The target was Gp13.

Target sequence: MSKINAKEVIATILSELLKDKTIAKFGTDYPTTWNQFPLVIYRTADKPLAVDSDKLELRTEWNITLEIYHQSTVTQIAQQIVDRLSAIGFLCALTDANTAGLKRVICTASGVVDNATKHVYHK

Starting minibinder sequence: SNLSPEERARDFDEAYAKAKAEAEKHPGEPEPYFAGFMNELAKELGLSPEDVDAANEKFHKELQ

Here is the predicted structure of the unmutated complex.
Amino acid sequence: MSKINAKEVIATILSELLKDKTIAKFGTDYPTTWNQFPLVIYRTADKPLAVDSDKLELRTEWNITLEIYHQSTVTQIAQQIVDRLSAIGFLCALTDANTAGLKRVICTASGVVDNATKHVYHK
Amino acid sequence: SNLSPEERARDFDEAYAKAKAEAEKHPGEPEPYFAGFMNELAKELGLSPEDVDAANEKFHKELQ
């Protein structure tokens, strides 16, 4: 892998949490039925910050948003996600954002990937 | 418990309309608010899980 794709990194983390049953479902689109909790919905956006003379992307800014839903507490699930993303180098913030009848925490994560070294750093 | 089909249909329609009204207060993200409010109303009105799934699916399709 020649550069980090944060979308794949998120999907890997969430797949591991699904496998160990920390979460019941994840995806990039809202589900048609809301009957599997805990649920994580995530979205990513990326922006090139530097390219070389051959138009090869040298550094990429990533912005990640995760919405974590449960009928009971979401705090420990959110912290596990923050811990994994922070260990990689992303800067994370948690915001309580309950809906009317579901608990929700929104996690935002940001970082810059150096595509040569695979190092993630935050501004 | 032993609600008639007509009573269940009225409860469903009432819950759907209320959840839709709540979702419309959040036009940038109506689906999570519909789902959350529907979940609470279903408990209050005794709606089945199947009715809740049908409501969420109906609202999801309306947004497409």
């Amino acid at each position: 892998m020649s550069k980090i794709n944060a979308k794949e990194v998120i999907a890997t983390i969430l797949s591991e949490l699904l496998k160990d049953k920390t979460i019941a479902k994840f995806g990039t689109d809202y589900p048609t039925t809301w009957n599997q909790f805990p649920l994580v919905i995530y979205r990513t956006a990326d922006k090139p910050l530097a390219v070389d003379s051959d138009k090869l992307e040298l550094r990429t800014e990533w912005n990640i948003t995760l919405e974590i839903y449960h009928q009971s507490t979401v705090t420990q699930i959110a912290q596990q996600i923050v811990d994994r993303l922070s260990a990689i180098g992303f800067l994370c913030a948690l915001t309580d954002a309950n809906t009317a009848g579901l608990k929700r925490v929104i996690c935002t994560a940001s970082g810059v990937v150096d595509n040569a070294t695979k190092h993630v750093y935050h501004k | 418990s032993n609600l008639s089909p007509e009573e269940r249909a009225r409860d469903f329609d009432e819950a759907y309309a209320k959840a839709k009204a709540e979702a419309e207060k959040h036009p940038g993200e109506p689906e999570p608010y519909f789902a959350g409010f529907m979940n609470e109303l279903a408990k209050e009105l005794g709606l089945s899980p199947e009715d809740v799934d049908a409501a969420n699916e109906k609202f999801h399709k309306e947004l497409q």

All structures and outcomes reported here were computed rather than measured, and they remain plausible but untested predictions.

## Mutant 1: H60F

The starting design served as the first template. Its H60, in helix 3, rested against target T32. H60F was disfavored by the calculation. The phenyl ring reached target W34 as well as T32, but binder N56 left W34, binder D53 lost its hydrogen bond to target N35, and binder N39 switched its bond from target Q71 to the W34 backbone. The added packing probably did not repay these rearrangements.

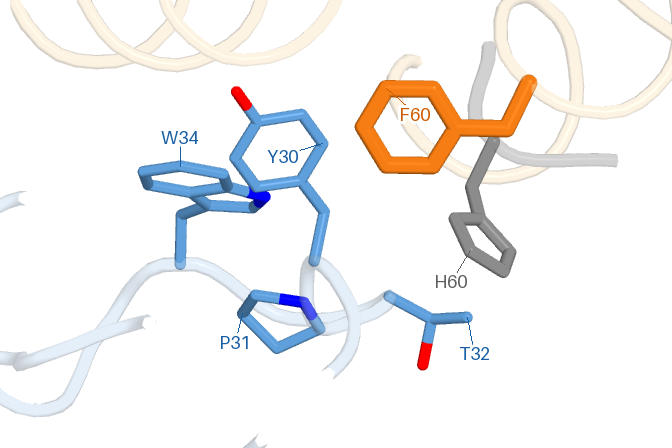
H60F near target T32 and W34, with the old side chain gray, the new one orange and target residues blue. The close-ups each come from a single predicted structure, whose polar contacts are dashed; the text counts only contacts that most of the models share.

## Mutant 2: Y33K

Binder Y33, in helix 2, lay against target T99 and hydrogen-bonded to R104. With Y33K, predicted affinity fell sharply. The binder could no longer be placed reliably, perhaps because lysine brought a positive charge close to the arginine while replacing the ring's packing poorly.

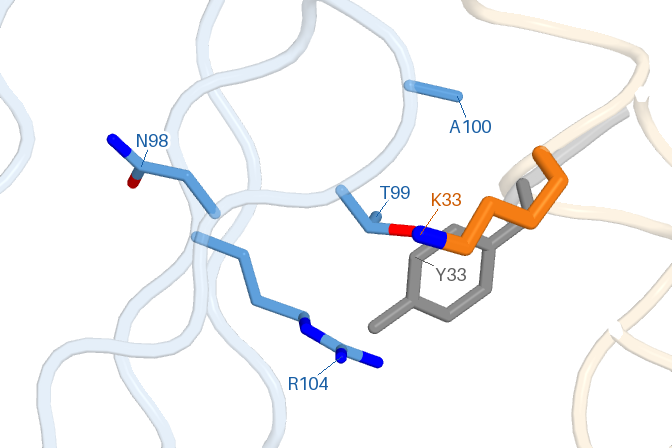
Y33K beside target T99 and R104.

## Mutant 3: E22K+E40L+N56Q

Binder E22, E40 and N56, one on each helix, touched target A100, G101 and W34, respectively. Predicted affinity was essentially unchanged, and the template was retained. K22 still met A100 and Q56 added a hydrogen bond to the W34 backbone, but L40 found no steady partner. Bonds from binder N39 to target Q71 and from binder E57 to target T32 disappeared, so gains and losses may have cancelled.

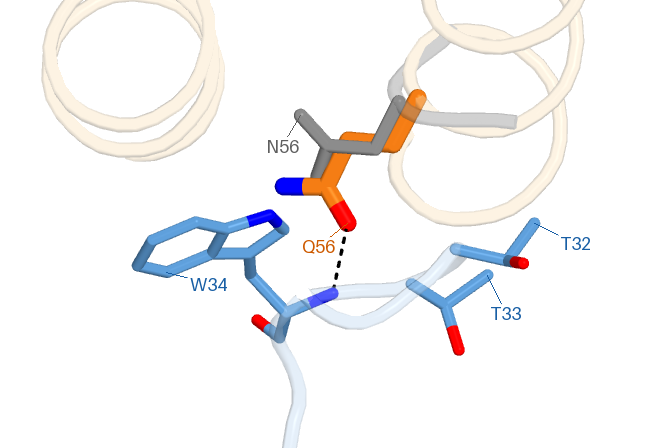
N56Q with target T32, T33 and W34.

## Mutant 4: E29Q+P32Y+A35I

Binder loop residue E29 formed a salt bridge with target R104, close to the like-charged E67. In helix 2, P32 nestled among target Y30, W34 and Y69, and A35 touched W34. The calculation strongly disfavored this mutant and gave no dependable binding mode. Crowding of the aromatic cluster and loss of the salt bridge were both plausible causes, but could not be separated.

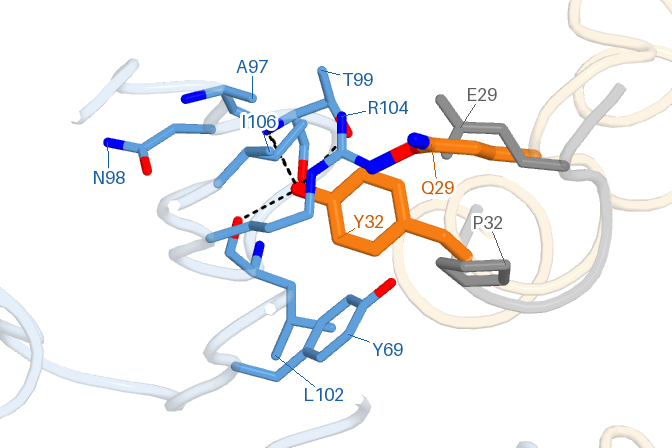
P32Y and E29Q near target Y69, T99 and R104.

## Mutant 5: Y33K+E40M+N56H

In the template, Y33 engaged target T99 and R104, E40 met G101, and N56 met W34. Replacing all three was predicted to destabilize the complex severely, leaving its geometry uncertain. Y33K had done as much alone, and the other two mutations did not rescue it.

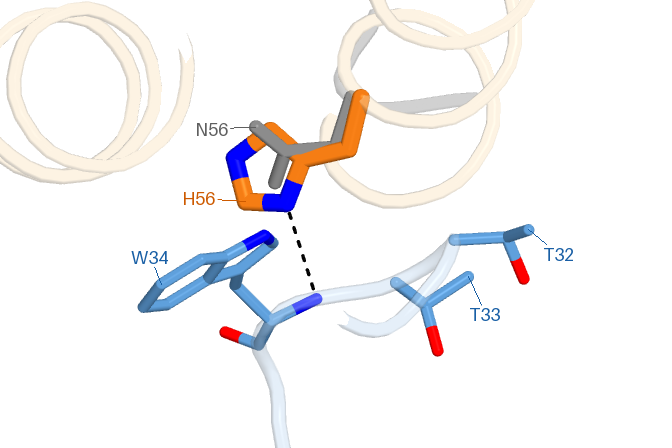
N56H beside target T32, T33 and W34.

## Mutant 6: Y33L

Y33L put an uncharged, nonpolar residue in place of the tyrosine that contacted target T99 and R104. Predicted affinity fell steeply, and no convincing pose emerged. Charge therefore could not be the only hazard here. Leucine offered no side-chain hydrogen bond, and its branched shape may have fitted poorly against T99.

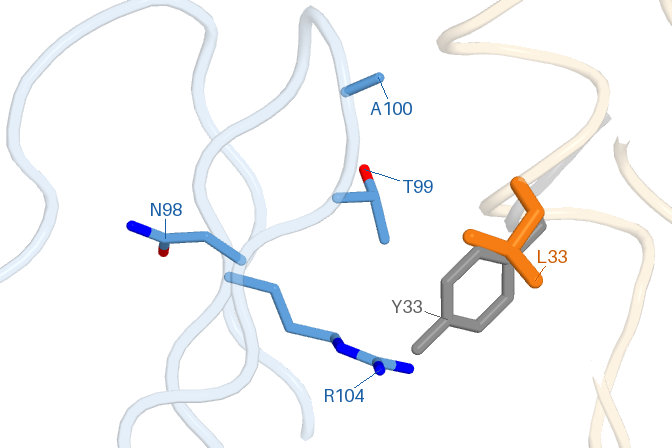
Y33L near target T99 and R104.

## Mutant 7: E31D+F37L+D53E

Binder E31 touched target Y30, binder F37 met A100 through packing and a backbone hydrogen bond, and binder D53 contacted T33 and N35. Although conservative, the combination was heavily disfavored by the calculation. Each new residue kept its packing partner, but hydrogen bonds to target A100, N35, Q71 and T32 were lost, as was the contact of binder N56 with W34. A new bond from binder N39 to the W34 backbone apparently could not compensate.

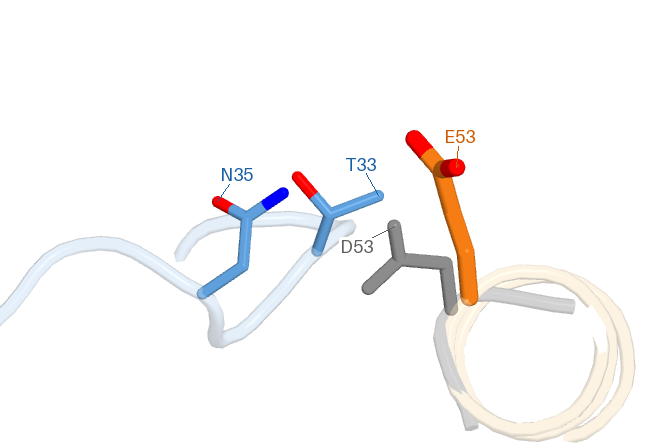
D53E with target T33 and N35.

## Mutant 8: D53T

Binder D53, in helix 3, leaned on target T33 and hydrogen-bonded to N35. D53T was predicted to destabilize the complex. Threonine kept the T33 contact but lost the N35 bond, suggesting that a carboxylate suited this amide better. Binder N56 gained packing and a hydrogen bond with T33, while binder N39 released target Q71.

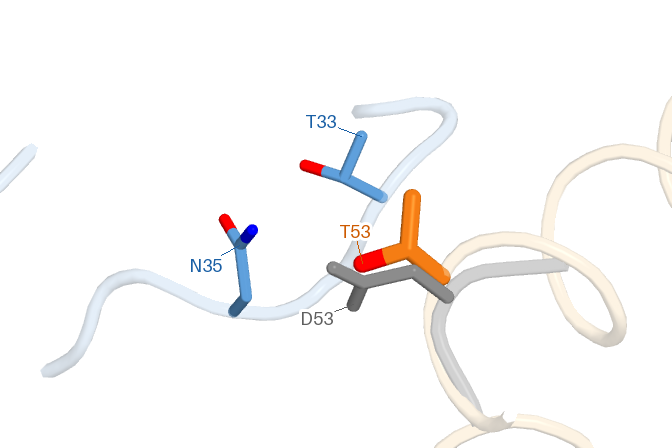
D53T next to target T33 and N35.

## Mutant 9: E40K

E40K reversed the charge of a helix 2 residue that sat against target G101. Predicted affinity rose, and this mutant became the template. The lysine only grazed target A100 and G101, so its direct contacts did not explain the gain. A better charge balance on the acidic binder was one possibility.

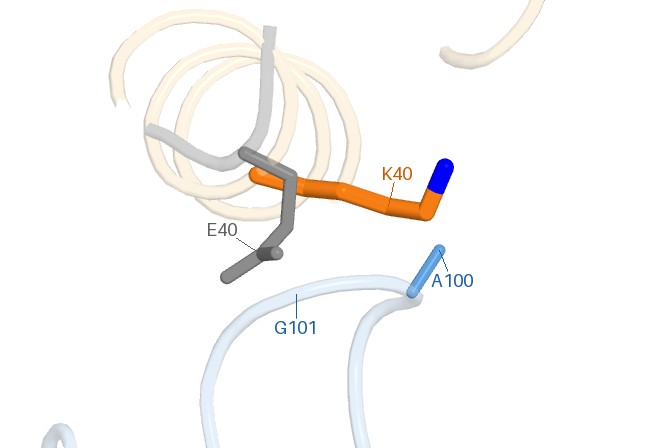
E40K near target A100 and G101.

## Mutant 10: E31Q+F37K+N39L

Along helix 2 of the template, E31 touched target Y30, F37 brushed T99 and A100, and N39 hydrogen-bonded to Q71 and the G101 backbone. The triple mutant was favored by the calculation and became the template, with E40K retained. Q31 stayed on Y30, K37 lay against A100, and L39 settled against target F37 and L102. Exchanging polar bonds for burial on this hydrophobic patch was a reasonable explanation, although no mutation was isolated as the cause.

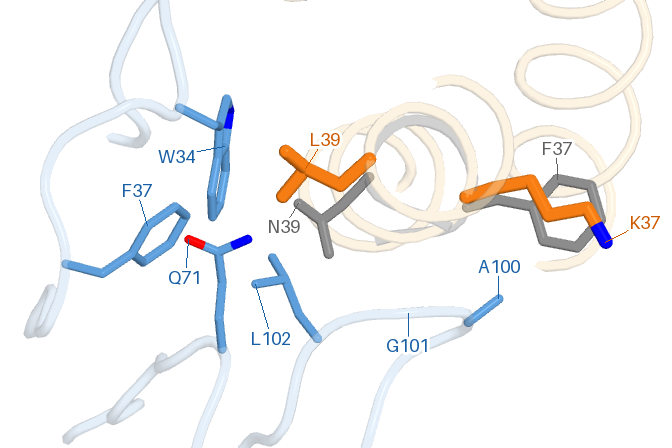
Binder mutations N39L and F37K with target F37, A100 and L102.

## Mutant 11: Y33T+A35I+E57T

Binder Y33 contacted target T99 and R104, A35 faced W34, and E57 now rested on T33. Predicted affinity fell a long way, and the complex could not be modelled with confidence. All three new residues were β-branched, which helices tend to accommodate poorly. Threonine may also have been too short at position 33, or isoleucine too bulky at 35.

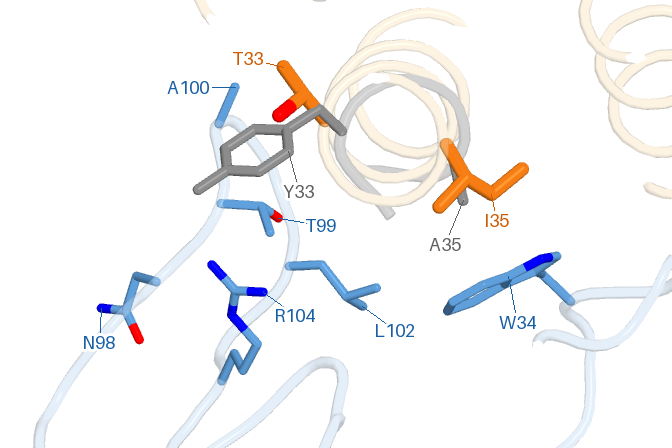
Y33T and A35I near target W34, T99 and R104.

## Mutant 12: N56S

N56S shortened the helix 3 side chain that adjoined target W34. The calculation was indifferent to the change, and the template stood. Serine touched target T33 instead, and binder K37 lost contact with A100. The asparagine's packing on W34 thus appeared dispensable.

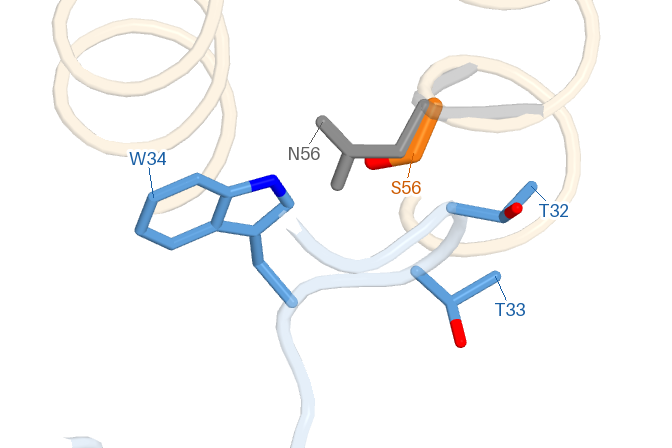
N56S alongside target T32, T33 and W34.

## Mutant 13: D53E

D53E lengthened the binder acid that touched target T33 and N35 and hydrogen-bonded to the latter. Predicted affinity held about level, so the mutation was not adopted. Glutamate preserved these interactions, while binder L39 gained contact with target Q71 and binder N56 with T33. Either acid seemed adequate, hinting that the penalty in mutant 7 involved its other mutations or its different template.

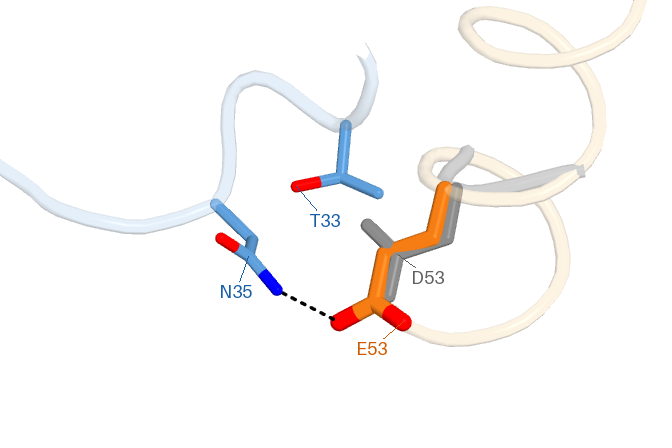
D53E beside target T33 and N35.

## Mutant 14: S4P+Y33M+N56S

Binder S4 lay in a loop without steady target contact, whereas Y33 engaged target T99 and R104 and N56 touched W34. The mutant was neither favored nor disfavored, and the template was kept. P4 made no lasting contact and S56 only faint ones, but M33 retained the packing on T99 without bonding to R104. Binder G36 gained a backbone hydrogen bond with target G101, while binder E22 left A100 and E29 moved away from E67. Flexible, unbranched methionine may have fitted where leucine could not, making the tyrosine's hydrogen bond expendable in this setting.

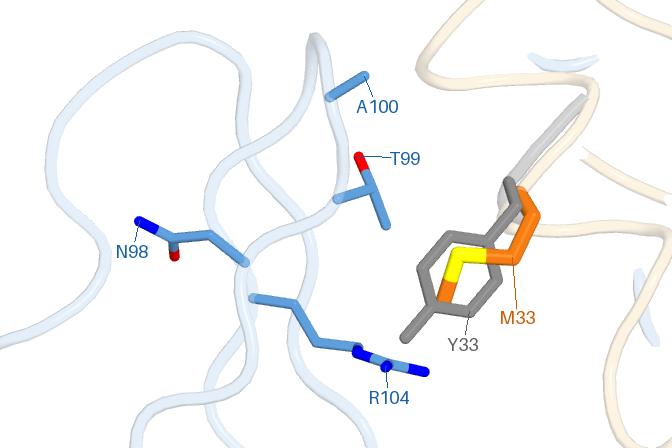
Y33M with target T99, A100 and R104.

## Mutant 15: A35Y

Binder A35 presented only a methyl group to target W34. Tyrosine in its place was predicted to destabilize the complex greatly. The ring still touched W34, but binder L39 lost target L102 and binder D53 lost both packing and hydrogen bonding with N35. The larger residue probably wedged the surfaces apart.

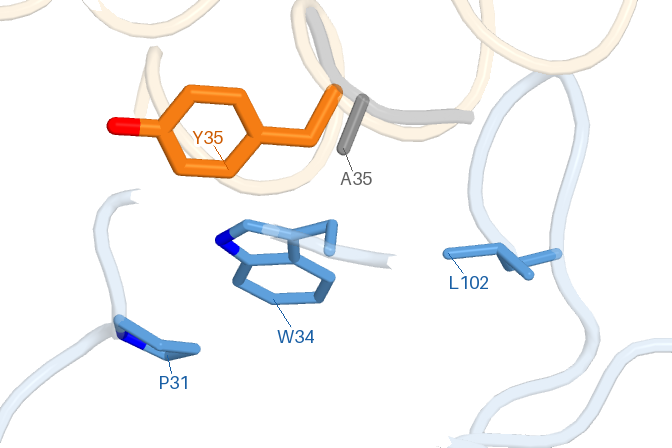
A35Y among target P31, W34 and L102.

## Mutant 16: P32Q

P32Q replaced the proline, early in helix 2, that sat among target Y30, W34 and Y69. It was strongly disfavored by the calculation. Glutamine touched all three and even hydrogen-bonded to Y30, yet binder Q31 lost Y30 and binder Y33 lost its bond to R104. Binder E29 also drew away from target E67. The compact, rigid proline likely suited the aromatic cluster and held its own neighbors in position.

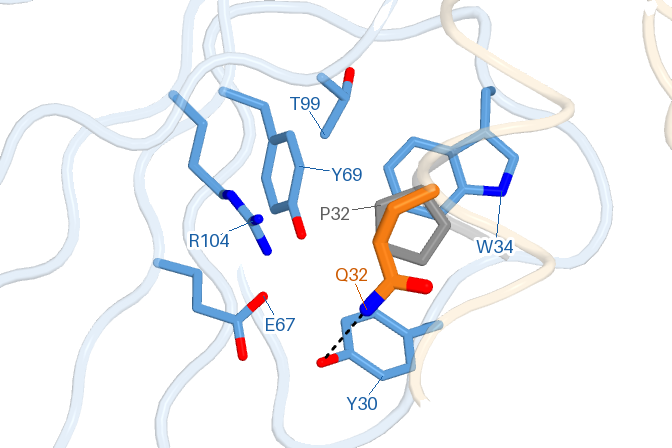
P32Q among target Y30, W34 and Y69.

## Mutant 17: E6A+Y33M+N56S

Binder E6, in helix 1, had no persistent target partner, while Y33 met target T99 and R104 and N56 met W34. Predicted affinity scarcely moved, and the template remained. A6 did not engage the target, and the interface changed as in mutant 14, with M33 on T99 and a backbone bond between binder G36 and target G101. This agreement suggested that the shared mutations produced the rearrangement.

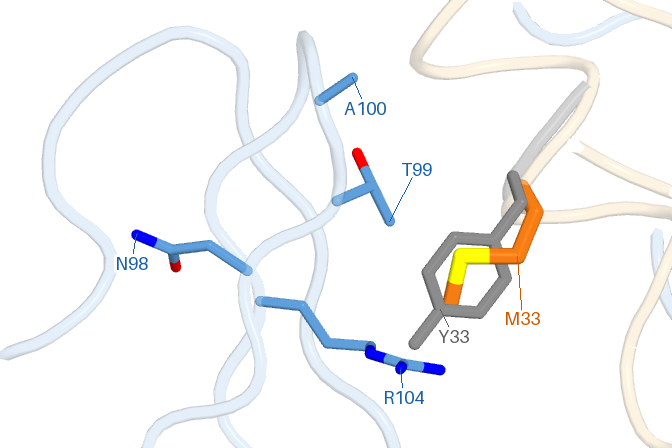
Y33M near target T99 and R104.

## Mutant 18: Y33P

Y33P placed a proline directly after binder P32, removing the tyrosine that contacted target T99 and R104. A large fall in predicted affinity followed, with no trustworthy bound arrangement. Proline probably lacked the reach to cover T99 and may have distorted the start of helix 2.

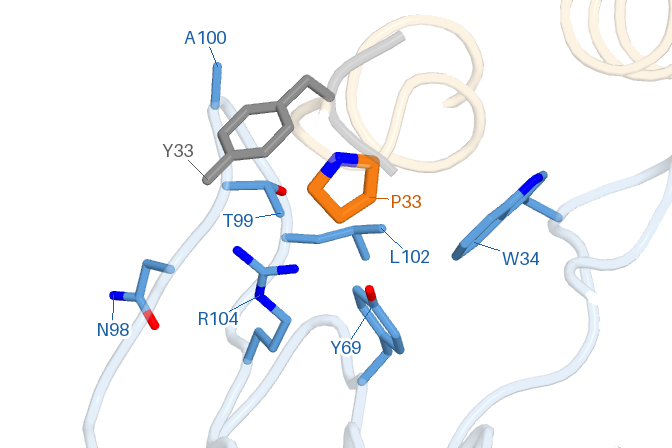
Y33P laid onto the template's pose, near target T99 and R104.

## Mutant 19: L39D+D53H+E57D

Binder L39 covered target F37 and L102, D53 engaged T33 and N35, and E57 touched T33. The calculation disfavored the combination by a wide margin and left the binder's position unresolved. Burying a charge on the hydrophobic patch was a likely cost, as was removing the carboxylate that met N35, but their shares were unknown.

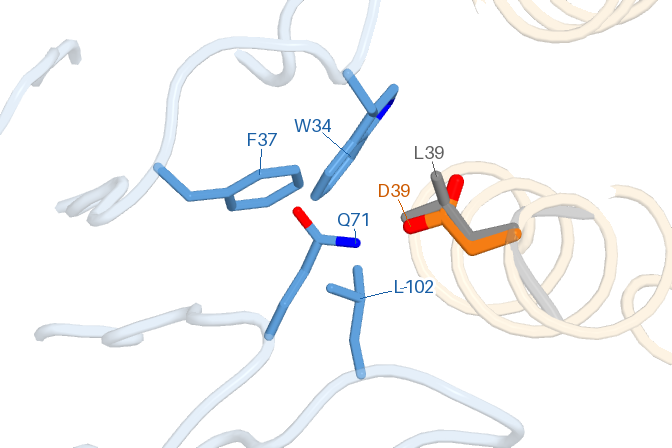
L39D laid onto the template's pose, near target F37, Q71 and L102.

## Final design and predicted preferences

The best design by predicted affinity was mutant 10, which carried E31Q+F37K+N39L+E40K relative to the start and had a confidently modelled interface.

Final sequence: SNLSPEERARDFDEAYAKAKAEAEKHPGEPQPYFAGKMLKLAKELGLSPEDVDAANEKFHKELQ

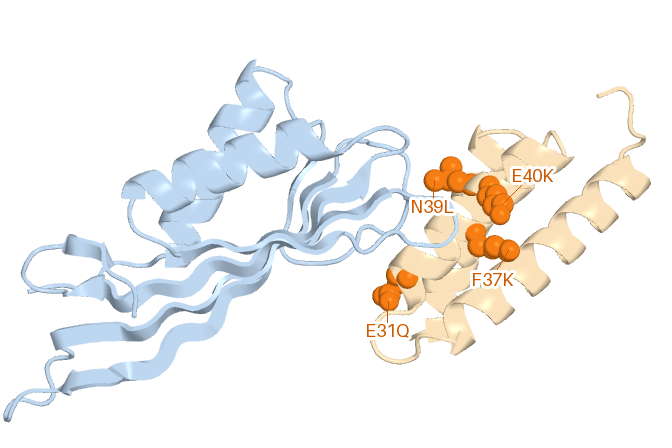
The final complex, with the target pale blue, the binder pale orange and the side chains of E31Q+F37K+N39L+E40K as orange spheres.

The predictions favored an interface carried mainly by binder helix 2. They preferred proline at 32 among target Y30, W34 and Y69, a small residue at 35 against W34, and tyrosine at 33 against T99 and R104, although methionine was tolerated there alongside N56S. Lysine was preferred to glutamate at 40. Leucine at 39, facing target F37 and L102, was favored together with binder Q31 and K37. The salt bridge from binder E29 to target R104 persisted but was never tested alone.

On helix 3, the calculation favored an acid at 53 able to bond with target N35, and histidine over phenylalanine at 60, while position 56 accepted other polar residues. It argued against bulk at 35, glutamine at 32, and lysine, leucine or proline at 33, and less certainly against a charge at 39. Added contacts were not predicted to help when they displaced those of neighboring residues.